Mutational series of a nanobody against a putative phosphoglycerate mutase

The starting design is a 117-residue nanobody modelled against a putative phosphoglycerate mutase from Actinomycetota. Its CDR1 and CDR2 lie mainly on target helices, while CDR3 runs alongside a strand. All structures and outcomes here come from computation rather than measurement.

Target sequence: MRLYLTRHGQTASNVGRLLDTAAPGADLTDLGRQQARDLVERVATMLAVEDLGAVYASDLVRARQTATPLAQSLGLDVVVVDGLREIQAGDWEMTDDWMPFVEAVTRWGDDPTERIPGGETGVEFMQRYEDALLRIAGDGHSAALAVSHGAAIRCWTTATFGLGTDFFATRNLDNTLVVTLEHEPSTGWGLVAWGDEPVVDA

Starting design: QLQLVESGGGLVQAGGSMRLSCAASGSYWALNMGWHRQAPGKQRELVAAIGFVSTYYDDSVKGRFTISRDNTKNTVYLQMNSLKVEDTAVYYCARSVRFGDRRIYYWGQGTQVTVSS

Computed backbone of the complex, before any changes:
């Protein structure tokens, strides 16, 4: 099956450069709402001849709001999947200094049992995120879209596809940029594209 | 760089058990891993695969073999029970990555498993 994984639209926390990870999260800005509407047209262009069978979102408000215009355009409901949440920042929630968080997530490459203080370990994050993605792959749709979060998408793809430690820290994932994935039971996940560009071996 | 080191192979009688281990080095921690085998005169075939949470088994080994991993380490195990002479092969630990239509394999050196009747 093919999975389109996207980052939610802009929020006030993005504008303020704040590490917003806890539920319920900030609402979309006016720009974030426009990004959600624009996503409808971009998905229509990407799919060409196939329709999405389902639209998923994390339970955070910004993800559900981003998914809603697309789901409505297709006559679908948004299916909420809690496991698609952002990596929990714990004691660093709402900080404007992201370096401790980025460094901790980067160190998961060497020790995935390291806990973000008051937050998650790499093992805990990957368990819930992989479970969420496998649930979506197992729902029987040939294609689906899921709205998730910037650090979660980058961390999971870096870890799953072995993209190197710099990929998580430096790879751009703009609001509503779409990562294209494929799933097969025998070979697992494949990475097809990052936005309009194919991803190559690191 | 990614390095894969297999251990645990050897000689065993039919009906016996054996456990293979594969240690992956480097900073790759959530890799899709698998065991392949190559019998004399045959092509290399997938035996079992493991993602971070999911498993796959070839029908020829389902119910007899168990793949597992320690998610706190890059170590994968293959527990082989009720071994048959037909299971005799070189067993390779592998990591595979799919980028679009292109599949890339990273192989270990292999470990010999010999099942005697």
């Amino acid at each position: 099956m093919r999975l389109y994984l996207t980052r939610h639209g802009q929020t006030a926390s993005n504008v303020g450069r704040l590490l917003d990870t806890a539920a319920p999260g900030a609402d979309l800005t006016d720009l974030g709402r426009q990004q959600a509407r624009d996503l409808v047209e971009r998905v229509a262009t990407m799919l060409a001849v196939e329709d999405l069978g389902a639209v998923y979102a994390s339970d955070l408000v910004r993800a559900r709001q981003t998914a809603t215009p697309l789901a409505q355009s297709l006559g679908l409901d948004v299916v909420v999947v809690d496991g698609l949440r952002e990596i929990q920042a714990g004691d660093w929630e709402m900080t404007d200094d992201w370096m401790p968080f980025v460094e901790a997530v980067t160190r998961w490459g060497d020790d995935p049992t390291e806990r973000i203080p008051g937050g998650e370990t790499g093992v805990e994050f990957m368990q819930r995120y992989e479970d969420a993605l496998l649930r979506i792959a197992g729902d029987g749709h040939s294609a689906a879209l899921a709205v998730s979060h910037g650090a979660a998408i980058r961390c999971w793809t870096t870890a799953t596809f072995g993209l190197g430690t710099d990929f998580f820290a430096t790879r751009n994932l703009d609001n509503t940029l779409v990562v294209t994935l494929e799933h097969e039971p025998s070979t697992g996940w494949g990475l097809v594209a990052w936005g309009d560009e194919p991803v190559v071996d690191a | 760089q990614l390095q894969l080191v297999e251990s645990g192979g050897g000689l065993v009688q039919a009906g016996g058990s054996m456990r293979l281990s594969c240690a992956a080095s480097g900073s790759y921690w959530a890799l899709n891993m698998g065991w392949h085998r190559q019998a004399p005169g045959k092509q290399r075939e997938l035996v079992a695969a493991i993602g971070f949470v999911s498993t796959y088994y070839d029908d020829s080994v389902k119910g007899r073999f168990t793949i597992s991993r320690d998610n706190t380490k890059n170590t994968v195990y293959l527990q082989m029970n009720s071994l048959k002479v037909e299971d005799t092969a070189v067993y390779y630990c592998a990591r595979s990555v799919r980028f679009g239509d292109r599949r890339i394999y990273y192989w270990g050196q292999g470990t010999q498993v010999t099942v005697s009747s």

Numbering is sequential along each chain and follows no antibody scheme. Binder W29 sits among target W108, G109, P112, G122, M126 and A159, and binder F52 and V53 cover the target helix from V123 to L134. In CDR3, R98 and G100 form backbone hydrogen bonds with target L191, and binder R98 also makes salt bridges to target E182 and E184. Each variant is compared with its parent, the best design up to that point.

For the A30G/R103V variant, predicted binding improves greatly. Binder G30 only grazes target A159, against which the alanine rested, and binder V103 gives up the arginine's salt bridge to target E184. Binder R98 also loses its bridge to that glutamate. These losses do not explain the gain, and neither mutation can be credited alone. Both are carried forward.

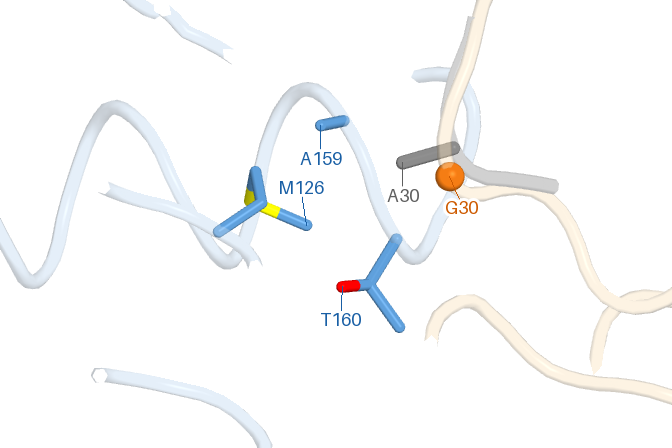
A30G near target M126, A159 and T160, with the old side chain in gray, the new in orange and target residues in blue. Each close-up shows one of several predicted models, with close polar atoms joined by dashes; the text follows the consensus of the predictions, so the two can differ.

Against this parent, Y28F/V53F is predicted to bind far more weakly. In the parent, binder Y28 contacts target G109 and G162, and binder V53 fits against target Q127, E130 and L134. The variant cannot be placed reliably. Phenylalanine may be too bulky at position 53, although the two mutations are not separated.

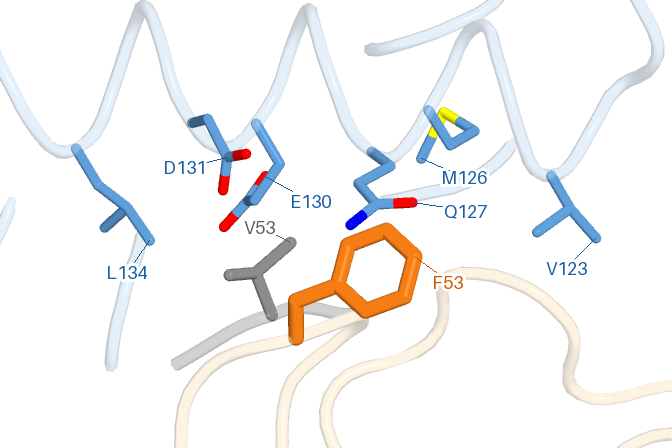
V53F beside target Q127, E130 and L134.

The predicted outcome of R98E is a large loss of affinity. The parent's arginine pairs with target E182, lies against E184 and hydrogen-bonds to T187, whereas the variant has no dependable pose. A glutamate here would plausibly be repelled by the two target acids.

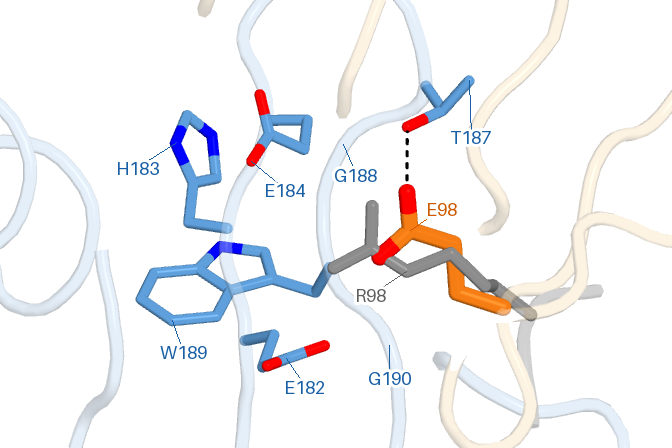
R98E among target E182, E184, T187 and G190.

For S27Y/Y56I, modelled binding is much lower. Binder position 27 exchanges a hydrogen bond to the target G109 backbone for packing against G109, T158, G164 and T165. Binder I56 keeps target S186 but loses P185, and binder S54 parts from target L134. The new packing apparently fails to offset these losses.

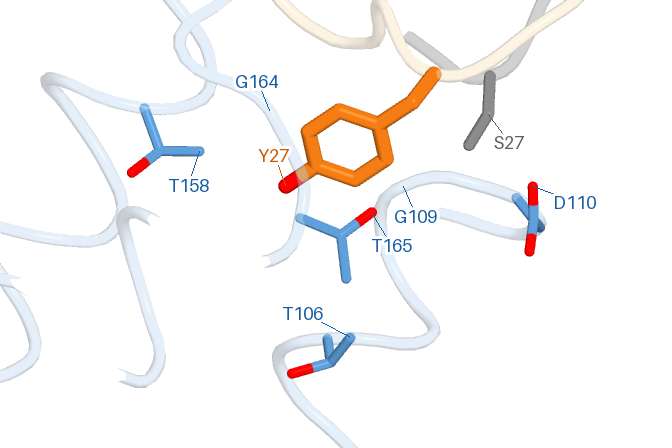
S27Y near target G109, T158, G164 and T165.

For the S54I variant, binding is expected to deteriorate sharply. The binder's serine rests on target L134, and with isoleucine no convincing complex emerges. Although leucine is a natural partner for a hydrophobic group, this spot may lack room for a branched side chain.

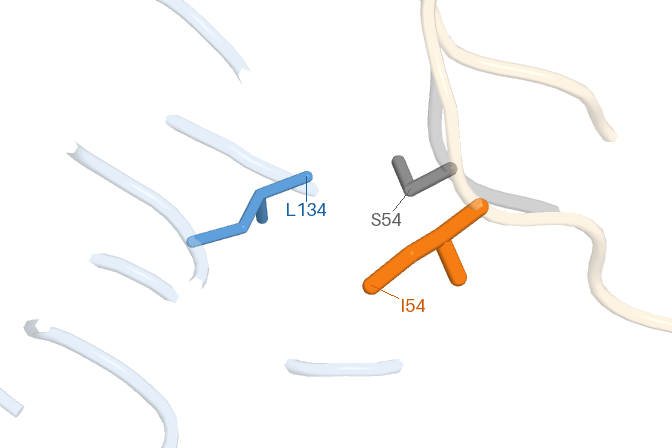
S54I beside target L134.

Relative to the parent, G100N/R102H binds far more weakly in the prediction and has no reliable placement. The parent's G100 hydrogen-bonds to the backbone of target L191, and its R102 forms a salt bridge with target D201. Histidine, shorter and mostly neutral, would replace that bridge poorly, though the asparagine may also contribute.

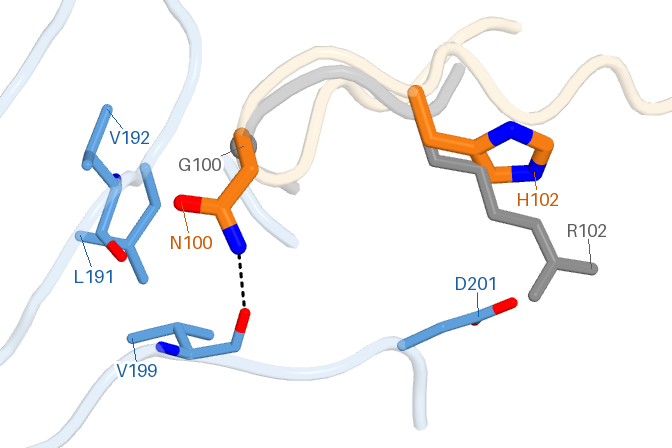
G100N and R102H with target L191, V192, V199 and D201.

Y56Q brings a large predicted loss of affinity. The binder's tyrosine lies against target P185 and S186, while the glutamine variant's pose is uncertain. Together with the earlier variant containing Y56I, this suggests that the target loop prefers an aromatic ring, a common partner for proline.

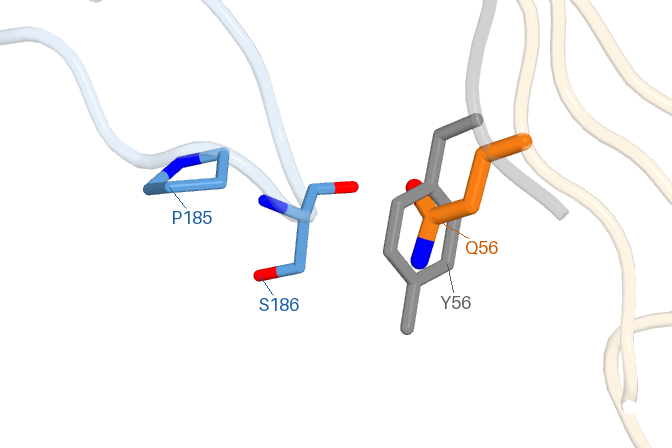
Y56Q beside target P185 and S186.

For T55A, computed binding is about steady. Neither side chain makes lasting contact with the target, which may explain the tolerance. Neighbouring binder S54 loses touch with target L134 at no evident cost. The parent is retained.

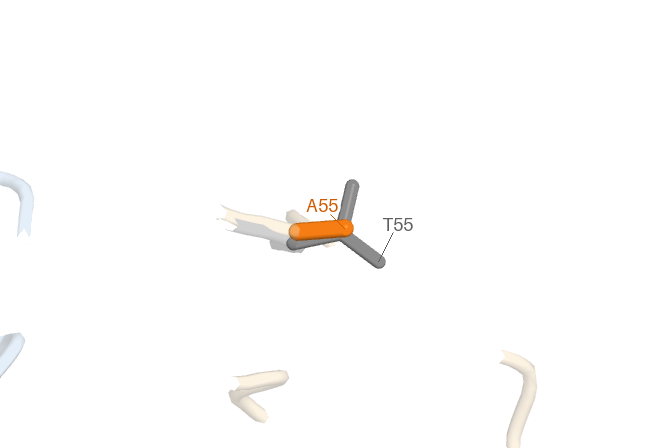
T55A, with no target residue close enough to draw.

For the R98Y variant, predicted binding deteriorates greatly, and no pose can be trusted. Tyrosine offers bulk and a hydroxyl but cannot reproduce the arginine's salt bridge to target E182. Since both a neutral and an acidic replacement fare badly, positive charge probably matters here.

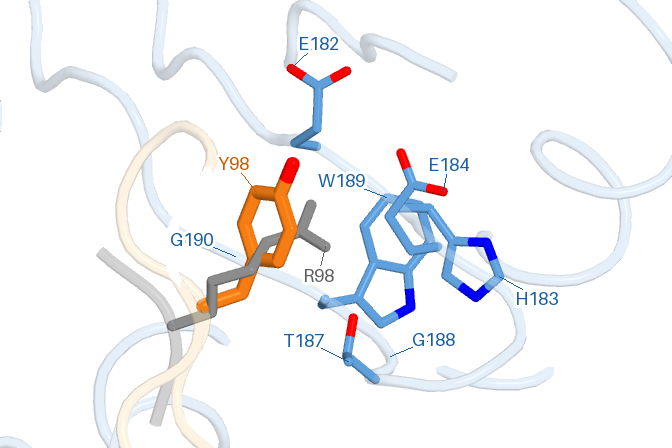
R98Y among target E182, E184, T187 and G190.

Compared with the parent, I104T is predicted to bind more tightly. The isoleucine only brushes target D201, and the threonine has no consistent contact, but binder L31 and V103 gain packing on target G162 and T187, respectively. The benefit may be indirect, with a smaller, polar residue letting the loops settle. I104T joins the parent.

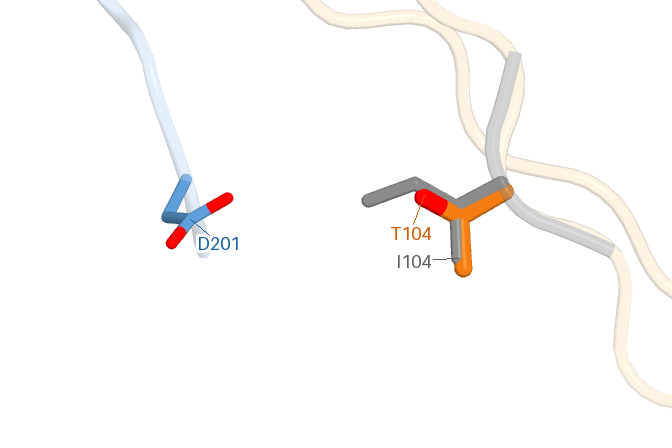
I104T near target D201.

The computed outcome of G30E/V97T is a large loss of affinity. Binder positions 30 and 31 both lose backbone hydrogen bonds to target A159, and binder T97 scarcely reaches target F161, on which the valine packed. Binder Y28 gains contacts with target G109 and P112. The glutamate may displace CDR1 while the threonine weakens a hydrophobic contact, but their shares are unknown.

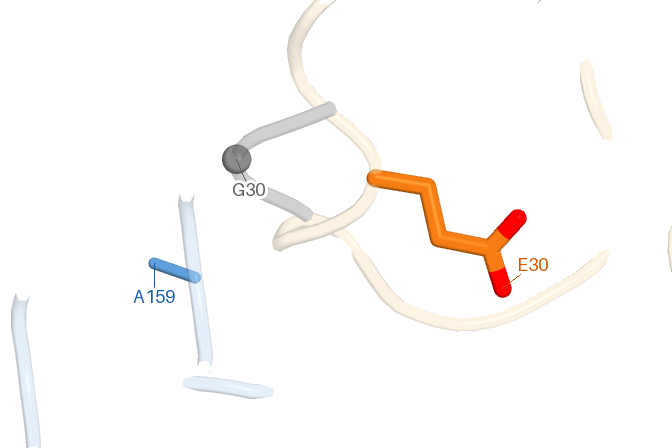
G30E near target A159, with the old binder laid onto the new pose.

For Y105T, predicted binding is lower. The tyrosine's faint contact with target T187 disappears, as do hydrogen bonds from binder G30 and L31 to target A159 and from binder R98 to the target E182 backbone. The ring may therefore help support the binding loops.

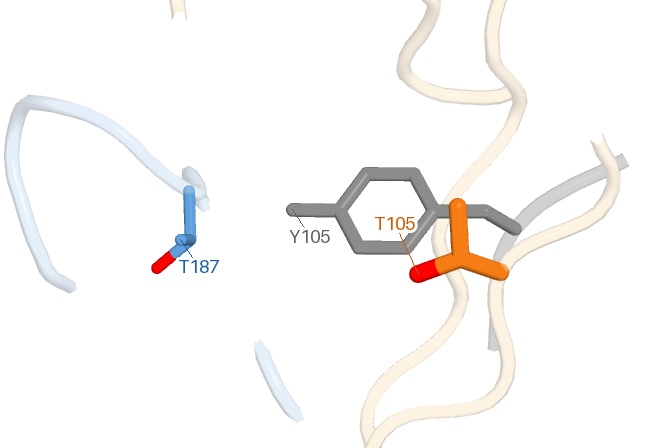
Y105T near target T187.

For the W29F/N32R variant, binding is expected to improve. Binder F29 keeps the tryptophan's contacts except target G109. Where binder N32 hardly met target T187, R32 hydrogen-bonds to the target backbone at P185, S186 and T187 and lies against T187 and G188. These bonds plausibly outweigh the loss of those from binder G30 and L31 to target A159, although neither mutation is tested alone. Both are carried forward.

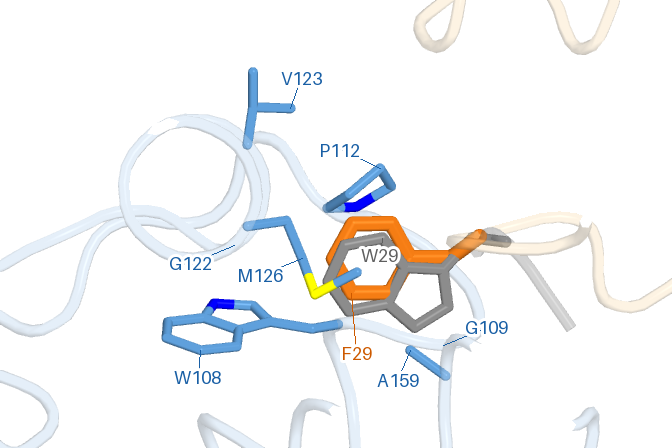
W29F among target W108, P112, G122, M126 and A159.

Against the updated parent, R32G/F52P is modelled as binding far more weakly, with no credible pose. Glycine cannot supply the arginine's hydrogen bonds to target P185 through T187. Proline removes the ring that covered target V123, M126, Q127 and E130, and may also distort CDR2.

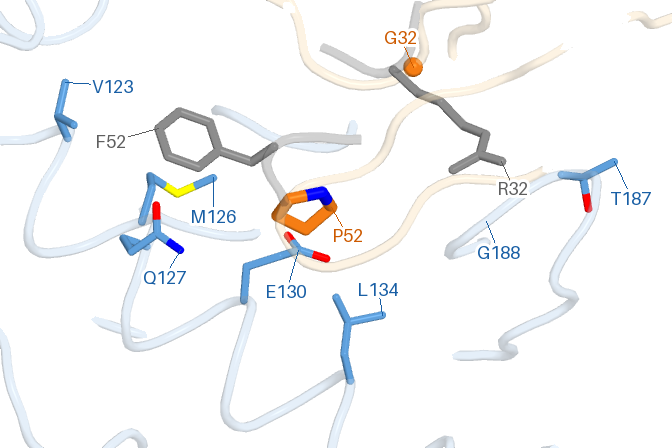
F52P and R32G with target M126, E130, T187 and G188, the variant laid onto the earlier design's pose.

F52T gives essentially no predicted change in affinity. Threonine keeps contact with target M126 and E130 while releasing V123 and Q127, so the ring appears dispensable. The preceding loss thus more likely reflects the proline, the removal of binder R32, or both. The parent keeps F52.

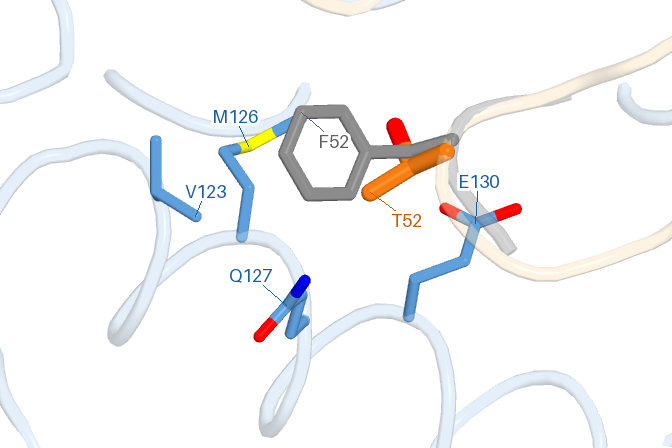
F52T beside target V123, M126, Q127 and E130.

For Y28I, computed binding is higher. The tyrosine only skims target G109 in this parent, and the isoleucine makes no persistent contact, so local packing does not explain the gain. Hydrogen bonds appear from binder R95 to the target F161 backbone and from binder T104 to target D201, suggesting an indirect effect. Y28I is kept.

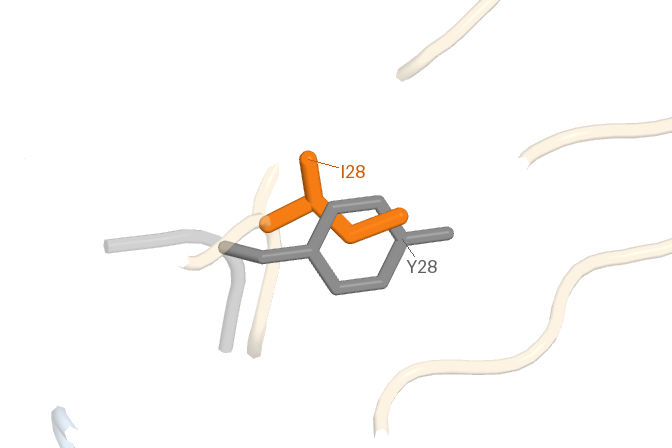
Y28I, with no target residue near enough to show.

For the G100Y variant, predicted binding remains about the same. Binder Y100 preserves the backbone bond to target L191, adds another to V199 and lies against V192, P198 and V200, while binder T104 loses its bond to target D201. Glycine is evidently not required, which points tentatively to R102H in the earlier double variant. G100Y is not carried forward.

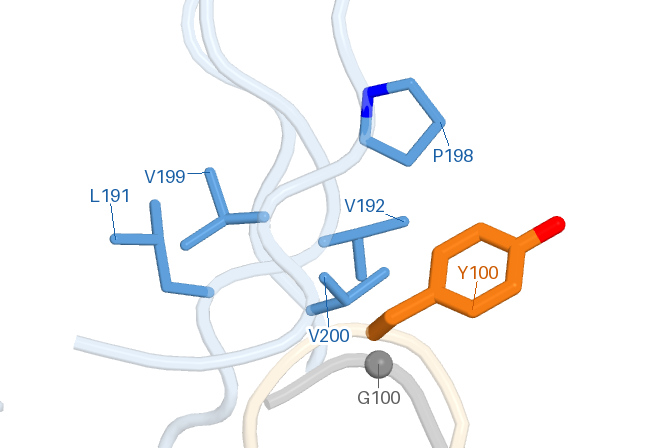
G100Y with target L191, V192, P198, V199 and V200.

The best design overall carries Y28I, W29F, A30G, N32R, R103V and I104T. Its interface is modelled with confidence, and its predicted binding is far better than that of the starting design.

Final design: QLQLVESGGGLVQAGGSMRLSCAASGSIFGLRMGWHRQAPGKQRELVAAIGFVSTYYDDSVKGRFTISRDNTKNTVYLQMNSLKVEDTAVYYCARSVRFGDRVTYYWGQGTQVTVSS

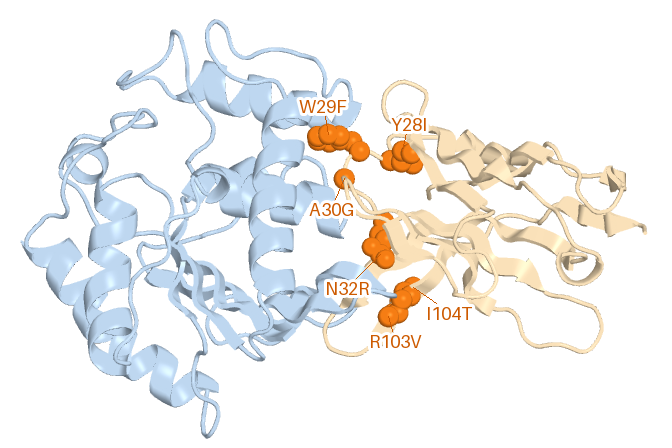
The whole final complex, with the target in pale blue, the binder in pale orange and side chains that differ from the start as orange spheres.

The predictions favor a binder that holds both the target's helices and its exposed strand. Along the strand, they favor arginine at binder position 98 facing target E182 and E184, backbone bonds from binder positions 98 and 100 to target L191, and hydrophobic binder V97 and F99 against target F161. Target P185 and S186 suit an aromatic residue at binder position 56 and, apparently, a long hydrogen-bond donor at 32. On the helices, the favored binder has an aromatic ring at 29 and compact residues at 30, 53 and 54. It also has isoleucine at 28, threonine at 104 and tyrosine at 105, which may act indirectly, while positions 52, 55 and 100 allow some variation. The predictions disfavor removing the charge at binder position 98, replacing the rings at 56 or 105, and placing isoleucine at 54. On the weaker evidence of paired mutations, they also disfavor glutamate at 30, proline at 52, added bulk at 27 or 53, and loss of the arginine at 102.